Nanobody recognition of a PPOX class F420-dependent oxidoreductase

The target is a PPOX class F420-dependent oxidoreductase from Actinomycetota: MTAMSAIADEKYLQLTTFTRDGTPKQVPVWVVGMGDGTLGFTTALDTWKVKRIRHTPGVELVPSNARGVPKDGATPVEGTAEVVTGSRYEEILSRVKAKYGWQVGVVRFIAKLRRQEAVNCAVVVTLDS

The starting nanobody, numbered sequentially along its chain, is: QVQLQQSGGGLVQAGGSLRLSCAASGRTFSTYFMGWFRQAPGKEREFVGGIYWKNDATTYADSVRGRFTISRDDAKATVYLQMNSLKPEDTAVYYCATISLFDDDGTFPFVDIWGQGTQVTVSS

The two are predicted to dock like this:
Amino acid sequence: MTAMSAIADEKYLQLTTFTRDGTPKQVPVWVVGMGDGTLGFTTALDTWKVKRIRHTPGVELVPSNARGVPKDGATPVEGTAEVVTGSRYEEILSRVKAKYGWQVGVVRFIAKLRRQEAVNCAVVVTLDS
Amino acid sequence: QVQLQQSGGGLVQAGGSLRLSCAASGRTFSTYFMGWFRQAPGKEREFVGGIYWKNDATTYADSVRGRFTISRDDAKATVYLQMNSLKPEDTAVYYCATISLFDDDGTFPFVDIWGQGTQVTVSS
Repeated sequence: MTAMSAIADEKYLQLTTFTRDGTPKQVPVWVVGMGDGTLGFTTALDTWKVKRIRHTPGVELVPSNARGVPKDGATPVEGTAEVVTGSRYEEILSRVKAKYGWQVGVVRFIAKLRRQEAVNCAVVVTLDS
Repeated sequence: QVQLQQSGGGLVQAGGSLRLSCAASGRTFSTYFMGWFRQAPGKEREFVGGIYWKNDATTYADSVRGRFTISRDDAKATVYLQMNSLKPEDTAVYYCATISLFDDDGTFPFVDIWGQGTQVTVSS
């Protein structure tokens, strides 16, 4: 419980997802606590991280800077990720908007300028242990 | 390392115009996105607008659409914010910033380098 609280308070995490052959792929993500011991973040549905989670739901998370570089002394924690939509997505999105404020507008700016039509989803991560 | 030097602020009467400049120095940009932000006293910082250098696409917050224009000068490595029809509610410290993408899907932007800020004051 204490460790879950601490990681949910981080501004950024490095998320590791895996290809089918086990190759790690690492990206920065925002994070919110869901109040029930799980973590959430939002992303576009049509992304490689979502495709990887769907076939390989085991993931790793480690506190990082905004560039996804792990903080000194931080160790990865393992978890199981689930892609969610609908009302569960909307709940996570609301928490993300509350935590990150104006930065959500930046994400929308980038999506618009790249002319990407995006269907969005969220990911819920249940940490192992 | 990129550094951003801002200029062009000041005091102006309502209805007036100002042009803010944001000159980049140092190494070549690691990103193709530049943004303008502002923070009024007692308020949270807000996104004003941005430009994507690859295709010159711009976008603006609703509160400034039609009044503000973002442009660039590649030779001077400078981005401009032309502010017309200024209102007292436009009073704020204005910041330019680089916006970088680090995930392989391009879905996680972050503001990398901030300019030092430029005060704009619009009197009624």

Every structure and every effect on binding described here is predicted by computation, not measured.

The first design applies F102H+F108Y to CDR3 of the starting nanobody, which serves as the parent. F102 rests on target R67, and F108 covers target Y12, P28, V29 and W30. Predicted binding is essentially unchanged, and the parent stays. H102 and Y108 hydrogen-bond to the target backbone at A66 and T42, respectively, but binder D103 loses its salt bridge to target K49, so gains and losses may cancel.

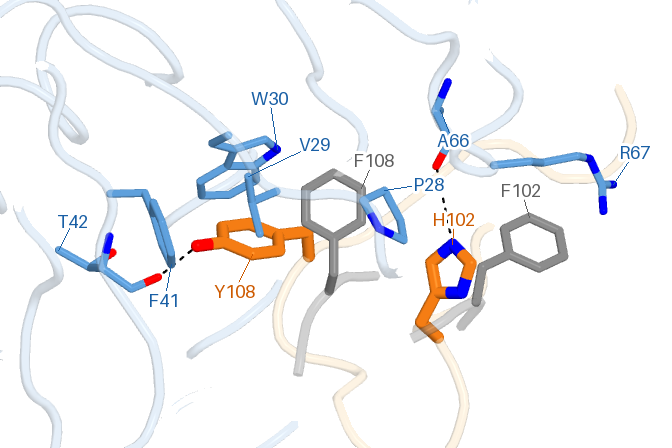
F102H+F108Y beside target P28, V29, W30, T42, A66 and R67, with old side chains gray, new ones orange and target residues blue. These views use one predicted model apiece and draw its polar contacts as dashes; some don't hold up in repeat predictions, and the text doesn't count them.

P109V replaces a CDR3 proline that lies against the target's helical residues V106, V107 and I110. The design is about as likely to bind as the parent, by the model, and is set aside. The valine sits by target P28 and A66 instead, apparently trading one nonpolar contact for a comparable one.

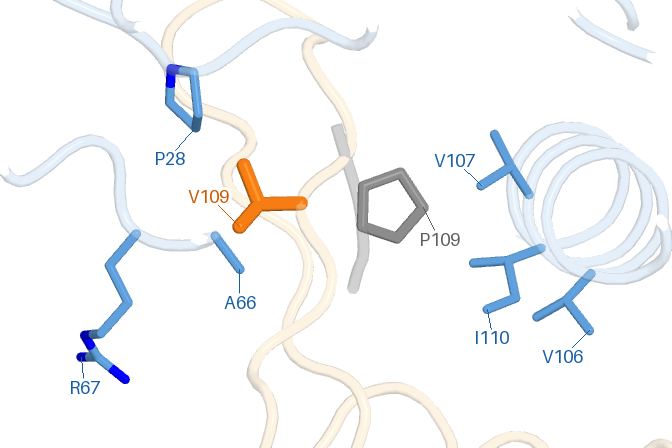
P109V with target P28, A66, V106, V107 and I110.

F108G removes the CDR3 ring that covers target Y12, P28, V29 and W30. Predicted binding is improved, and this design becomes the parent. The glycine only grazes target W30 and V107, while binder P109 takes over the vacated patch. A flexible residue without a side chain probably lets the loop settle into a more favorable arrangement.

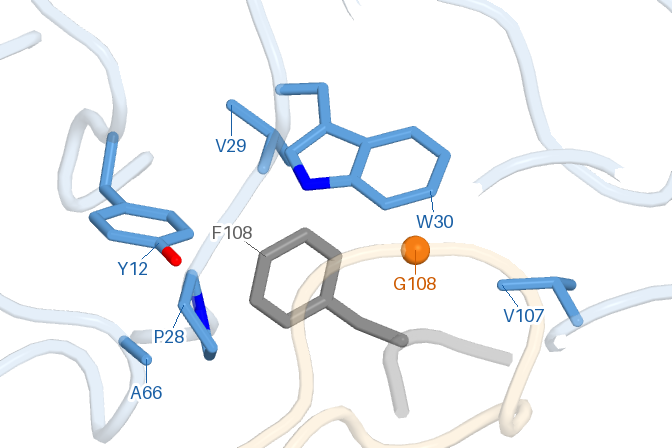
F108G with target Y12, P28, V29, W30 and V107.

In CDR1, F33W enlarges a ring that now touches target I110 and L113. The edit is predicted to impair binding and is dropped. The model cannot place this design with confidence, so crowding of the helix by the larger indole is only a guess.

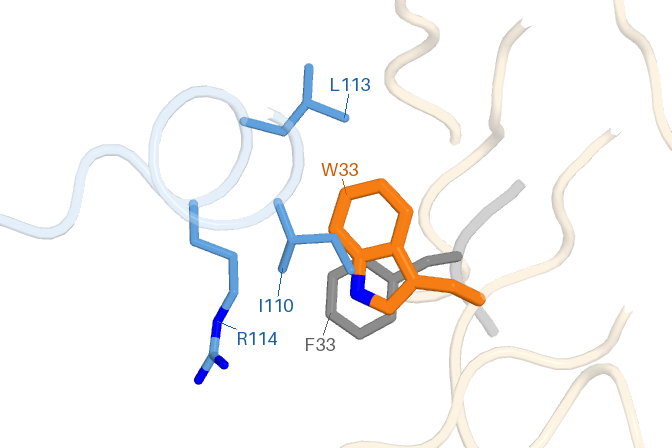
F33W near target I110, L113 and R114.

L101V shortens a CDR3 side chain that leans on target I110. Predicted binding is weaker, and leucine is retained. The valine still reaches I110, binder D105 moves from target T47 to V27, and binder D112 gains a salt bridge to target R67. These contacts do not explain the loss, though branching close to the backbone might constrain the loop.

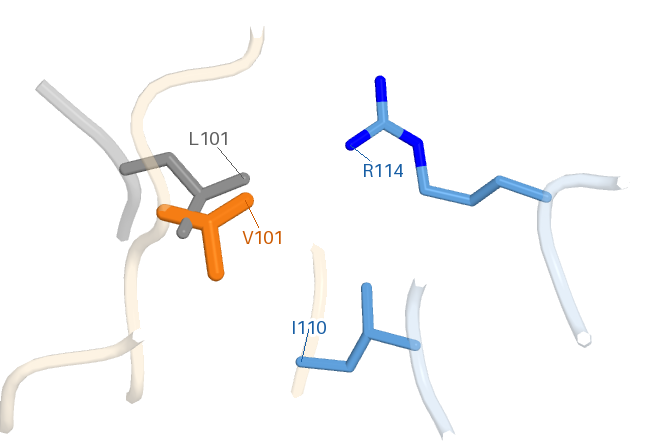
L101V beside target I110 and R114.

P109V returns, now in the parent carrying G108, where the proline contacts target Y12, P28, V29 and W30. Predicted binding is much stronger, making this design the parent. The pose shifts: V109 lies against target W30, Q103, V106 and V107, and binder F102 gains contact with target Y12, V29 and W30. The same edit made no difference beside F108, which suggests that glycine frees the loop to fit both hydrophobic surfaces at once.

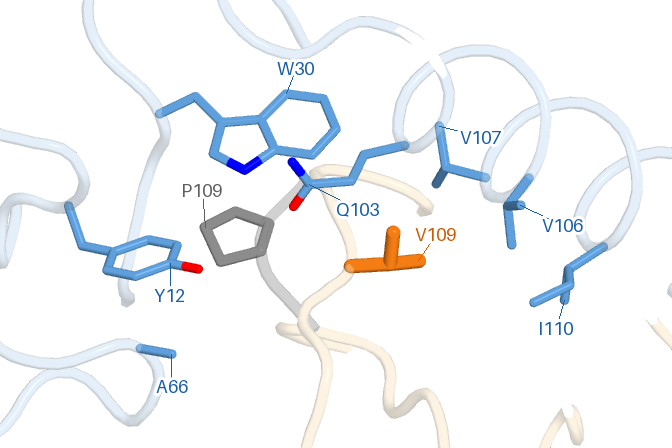
P109V with target Y12, W30, Q103, V106 and V107.

The next design combines T107Y+G108V+F110H in CDR3. T107 touches target V29 and hydrogen-bonds to target K49, G108 makes little contact, and F110 rests on target Y12, A66 and R67. Predicted binding is greatly reduced, and none of the edits is kept. In a shifted pose, Y107 reaches target T42 to A44 and N120, V108 occupies target Y12, V29 and W30, and H110 hydrogen-bonds to Y12 but leaves R67. Binder F47 and I99 lose target W102. Added bulk may displace the loop, but no single edit can be blamed.

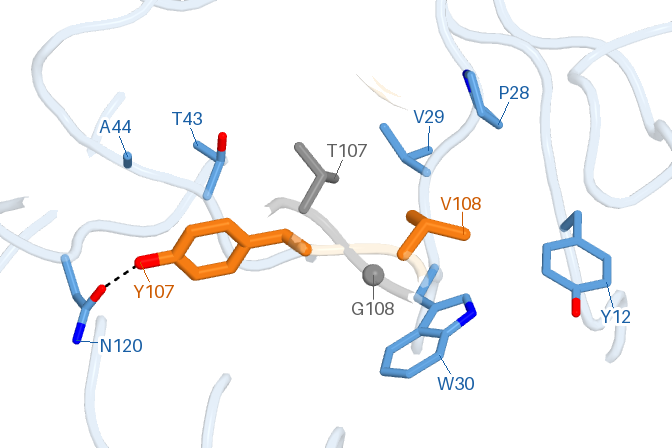
T107Y+G108V with target Y12, V29, W30, T43, A44 and N120.

T59S+G108P alters a CDR2 threonine touching target F109, together with the glycine that skims target W30 and V107. This design is far less likely to bind, by the model, and the parent stands. S59 contacts target F109 and L113, P108 covers target Y12, P28, V29 and W30, and binder F33 loses target V106 and F109. The edits are not separated, but the result again fits a need for flexibility at position 108.

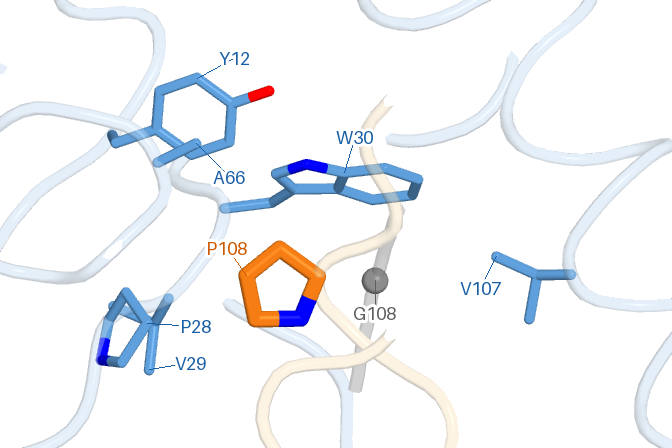
G108P with target Y12, P28, V29 and W30.

Y32V+F33M+F102L spans CDR1 and CDR3. Y32 has no consistent partner, F33 lies on target V106, F109 and I110, and F102 sits among target Y12, P28, V29, W30 and A66. The combination is predicted to improve binding and becomes the parent. V32 reaches I110, M33 keeps V106 and F109, and L102 keeps all the partners of the former ring. The backbone of binder V109 also gains a hydrogen bond to target Q103. Smaller hydrophobic side chains may fit these surfaces more closely, although this design alone cannot apportion the gain.

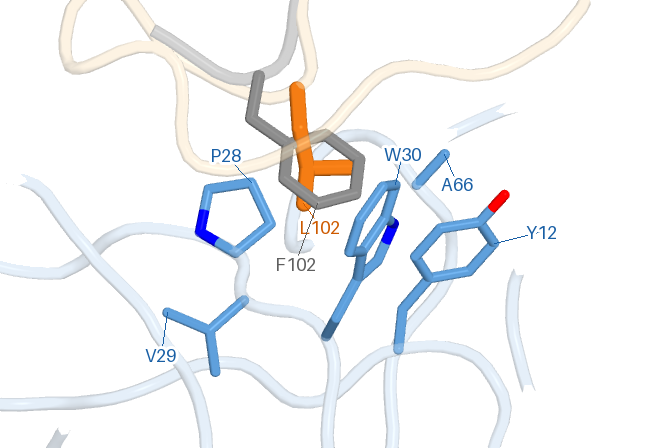
F102L among target Y12, P28, V29, W30 and A66.

D104E+T107S lengthens a CDR3 acid that just brushes target R114 and takes a methyl group from the threonine resting on target T43. Predicted binding is stronger, and both edits pass into the parent. E104 makes a backbone hydrogen bond with R114, while S107 stays against T43 and hydrogen-bonds to it. Better polar geometry at either site could account for the gain.

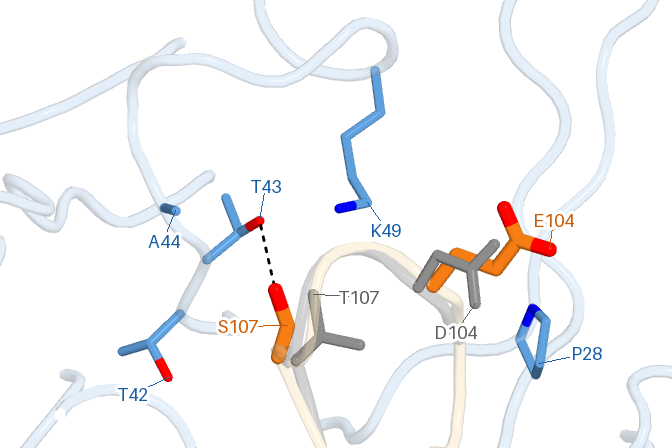
D104E+T107S with target P28, T42, T43, A44 and K49.

A57V enlarges a CDR2 residue in contact with target L113. Predicted binding is about the same, so alanine stays. The valine adds contact with target F109, while the hydrogen bond between binder V109 and target Q103 disappears. Extra nonpolar surface here seems to bring little net benefit.

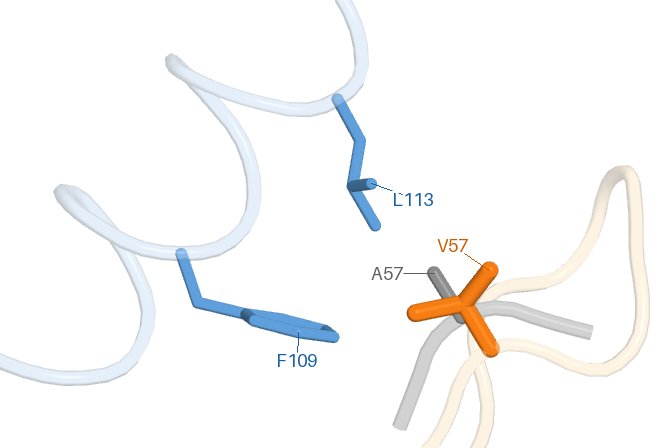
A57V beside target F109 and L113.

F110M substitutes a flexible chain for the CDR3 ring lying on target Y12, A66 and R67. Predicted binding is much weaker, and the edit is discarded. Methionine keeps A66 and R67 but loses Y12. The hydrogen bond to target Q103 also goes, but A57V lost that without penalty, so the likelier cause is the missing aromatic packing against Y12.

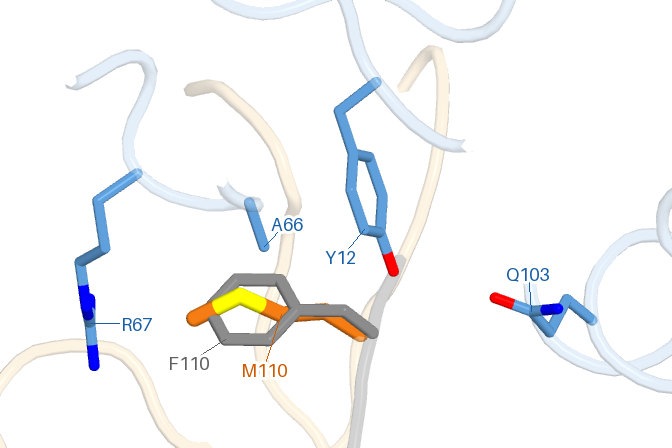
F110M with target Y12, A66, R67 and Q103.

S107I replaces the CDR3 serine that touches and hydrogen-bonds to target T43. The design is less likely to bind, by the model, and serine is kept. Isoleucine still meets T43 but has no hydroxyl to bond with it, which suggests that a small polar group suits this site better than hydrophobic bulk.

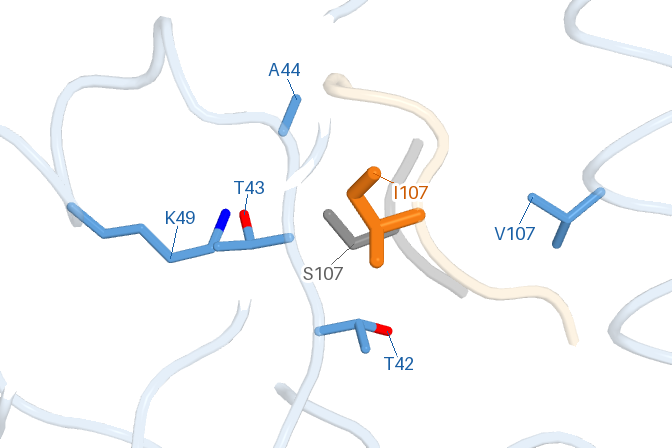
S107I beside target T42, T43, A44 and K49.

L102F restores the original CDR3 ring where leucine contacts target Y12, P28, V29, W30 and A66. Predicted binding is reduced, so leucine remains. The ring misses A66, and binder S107 loses its hold on target T43, perhaps because the larger residue pushes the loop out of place. This reversal shows that leucine itself contributes, at least in the present parent.

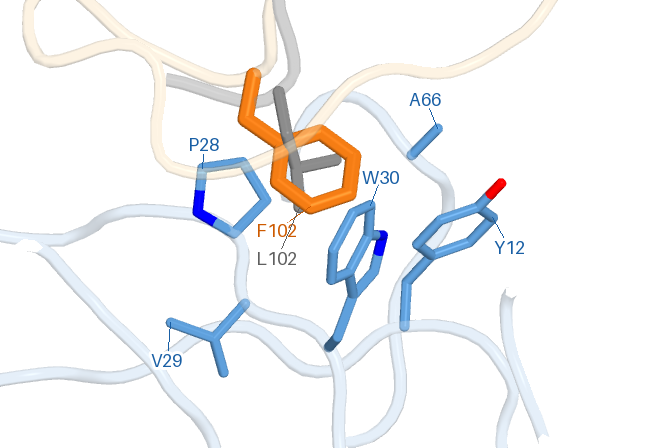
L102F among target Y12, P28, V29, W30 and A66.

T59D puts a charge on the CDR2 position that rests against target F109. The edit is predicted to impair binding and is not adopted. Aspartate keeps that contact and forms a salt bridge with target K112, while binder V109 loses its hydrogen bond to target Q103. The new ion pair may not repay the cost of stripping water from a carboxylate beside a nonpolar ring.

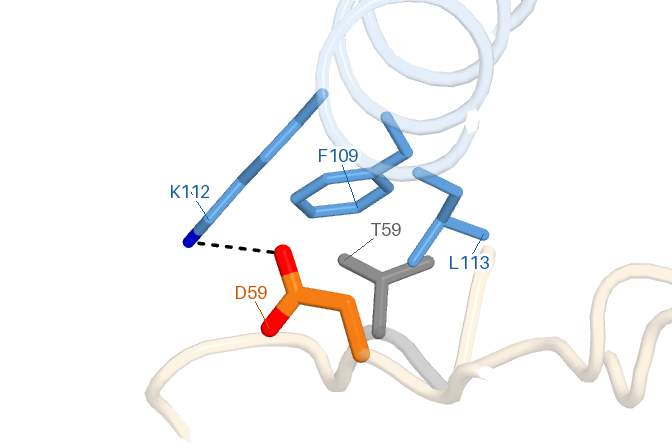
T59D near target F109, K112 and L113, with the old binder laid onto the new pose.

The best design carries Y32V+F33M+F102L+D104E+T107S+F108G+P109V. Its predicted binding is much stronger than that of the starting nanobody, and its interface is modelled with confidence. Its sequence is: QVQLQQSGGGLVQAGGSLRLSCAASGRTFSTVMMGWFRQAPGKEREFVGGIYWKNDATTYADSVRGRFTISRDDAKATVYLQMNSLKPEDTAVYYCATISLLDEDGSGVFVDIWGQGTQVTVSS

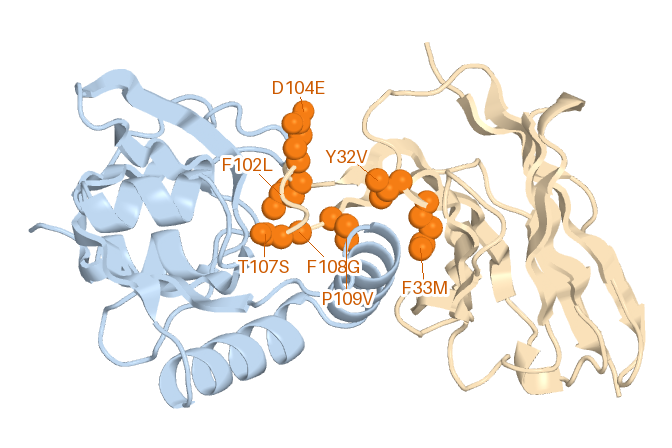
The whole final complex, with the target pale blue, the binder pale orange and side chains that differ from the start as orange spheres.

The predictions favor a binder that covers two largely hydrophobic surfaces. Along the target's helical stretch from W102 to L113, binder V32, M33 and V109 supply moderately sized nonpolar side chains, supported by F37, F47, Y52, I99 and V111, which were never varied. On the patch around target Y12, W30 and A66, the model prefers leucine at binder position 102 and phenylalanine at 110. Glycine at 108 and valine at 109 work as a pair, since the valine helps only once the glycine is present.

Around these surfaces, the favored design has a small hydroxyl side chain at binder position 107 facing target T43, and keeps the salt bridges from binder D103 and D105 to target K49 and from binder D112 to target R67. The predictions disfavor tryptophan at binder position 33, aspartate at 59, valine at 101, isoleucine at 107 and loss of the phenyl ring at 110. They also argue against bulk or rigidity at 108, though part of that evidence comes from combined edits.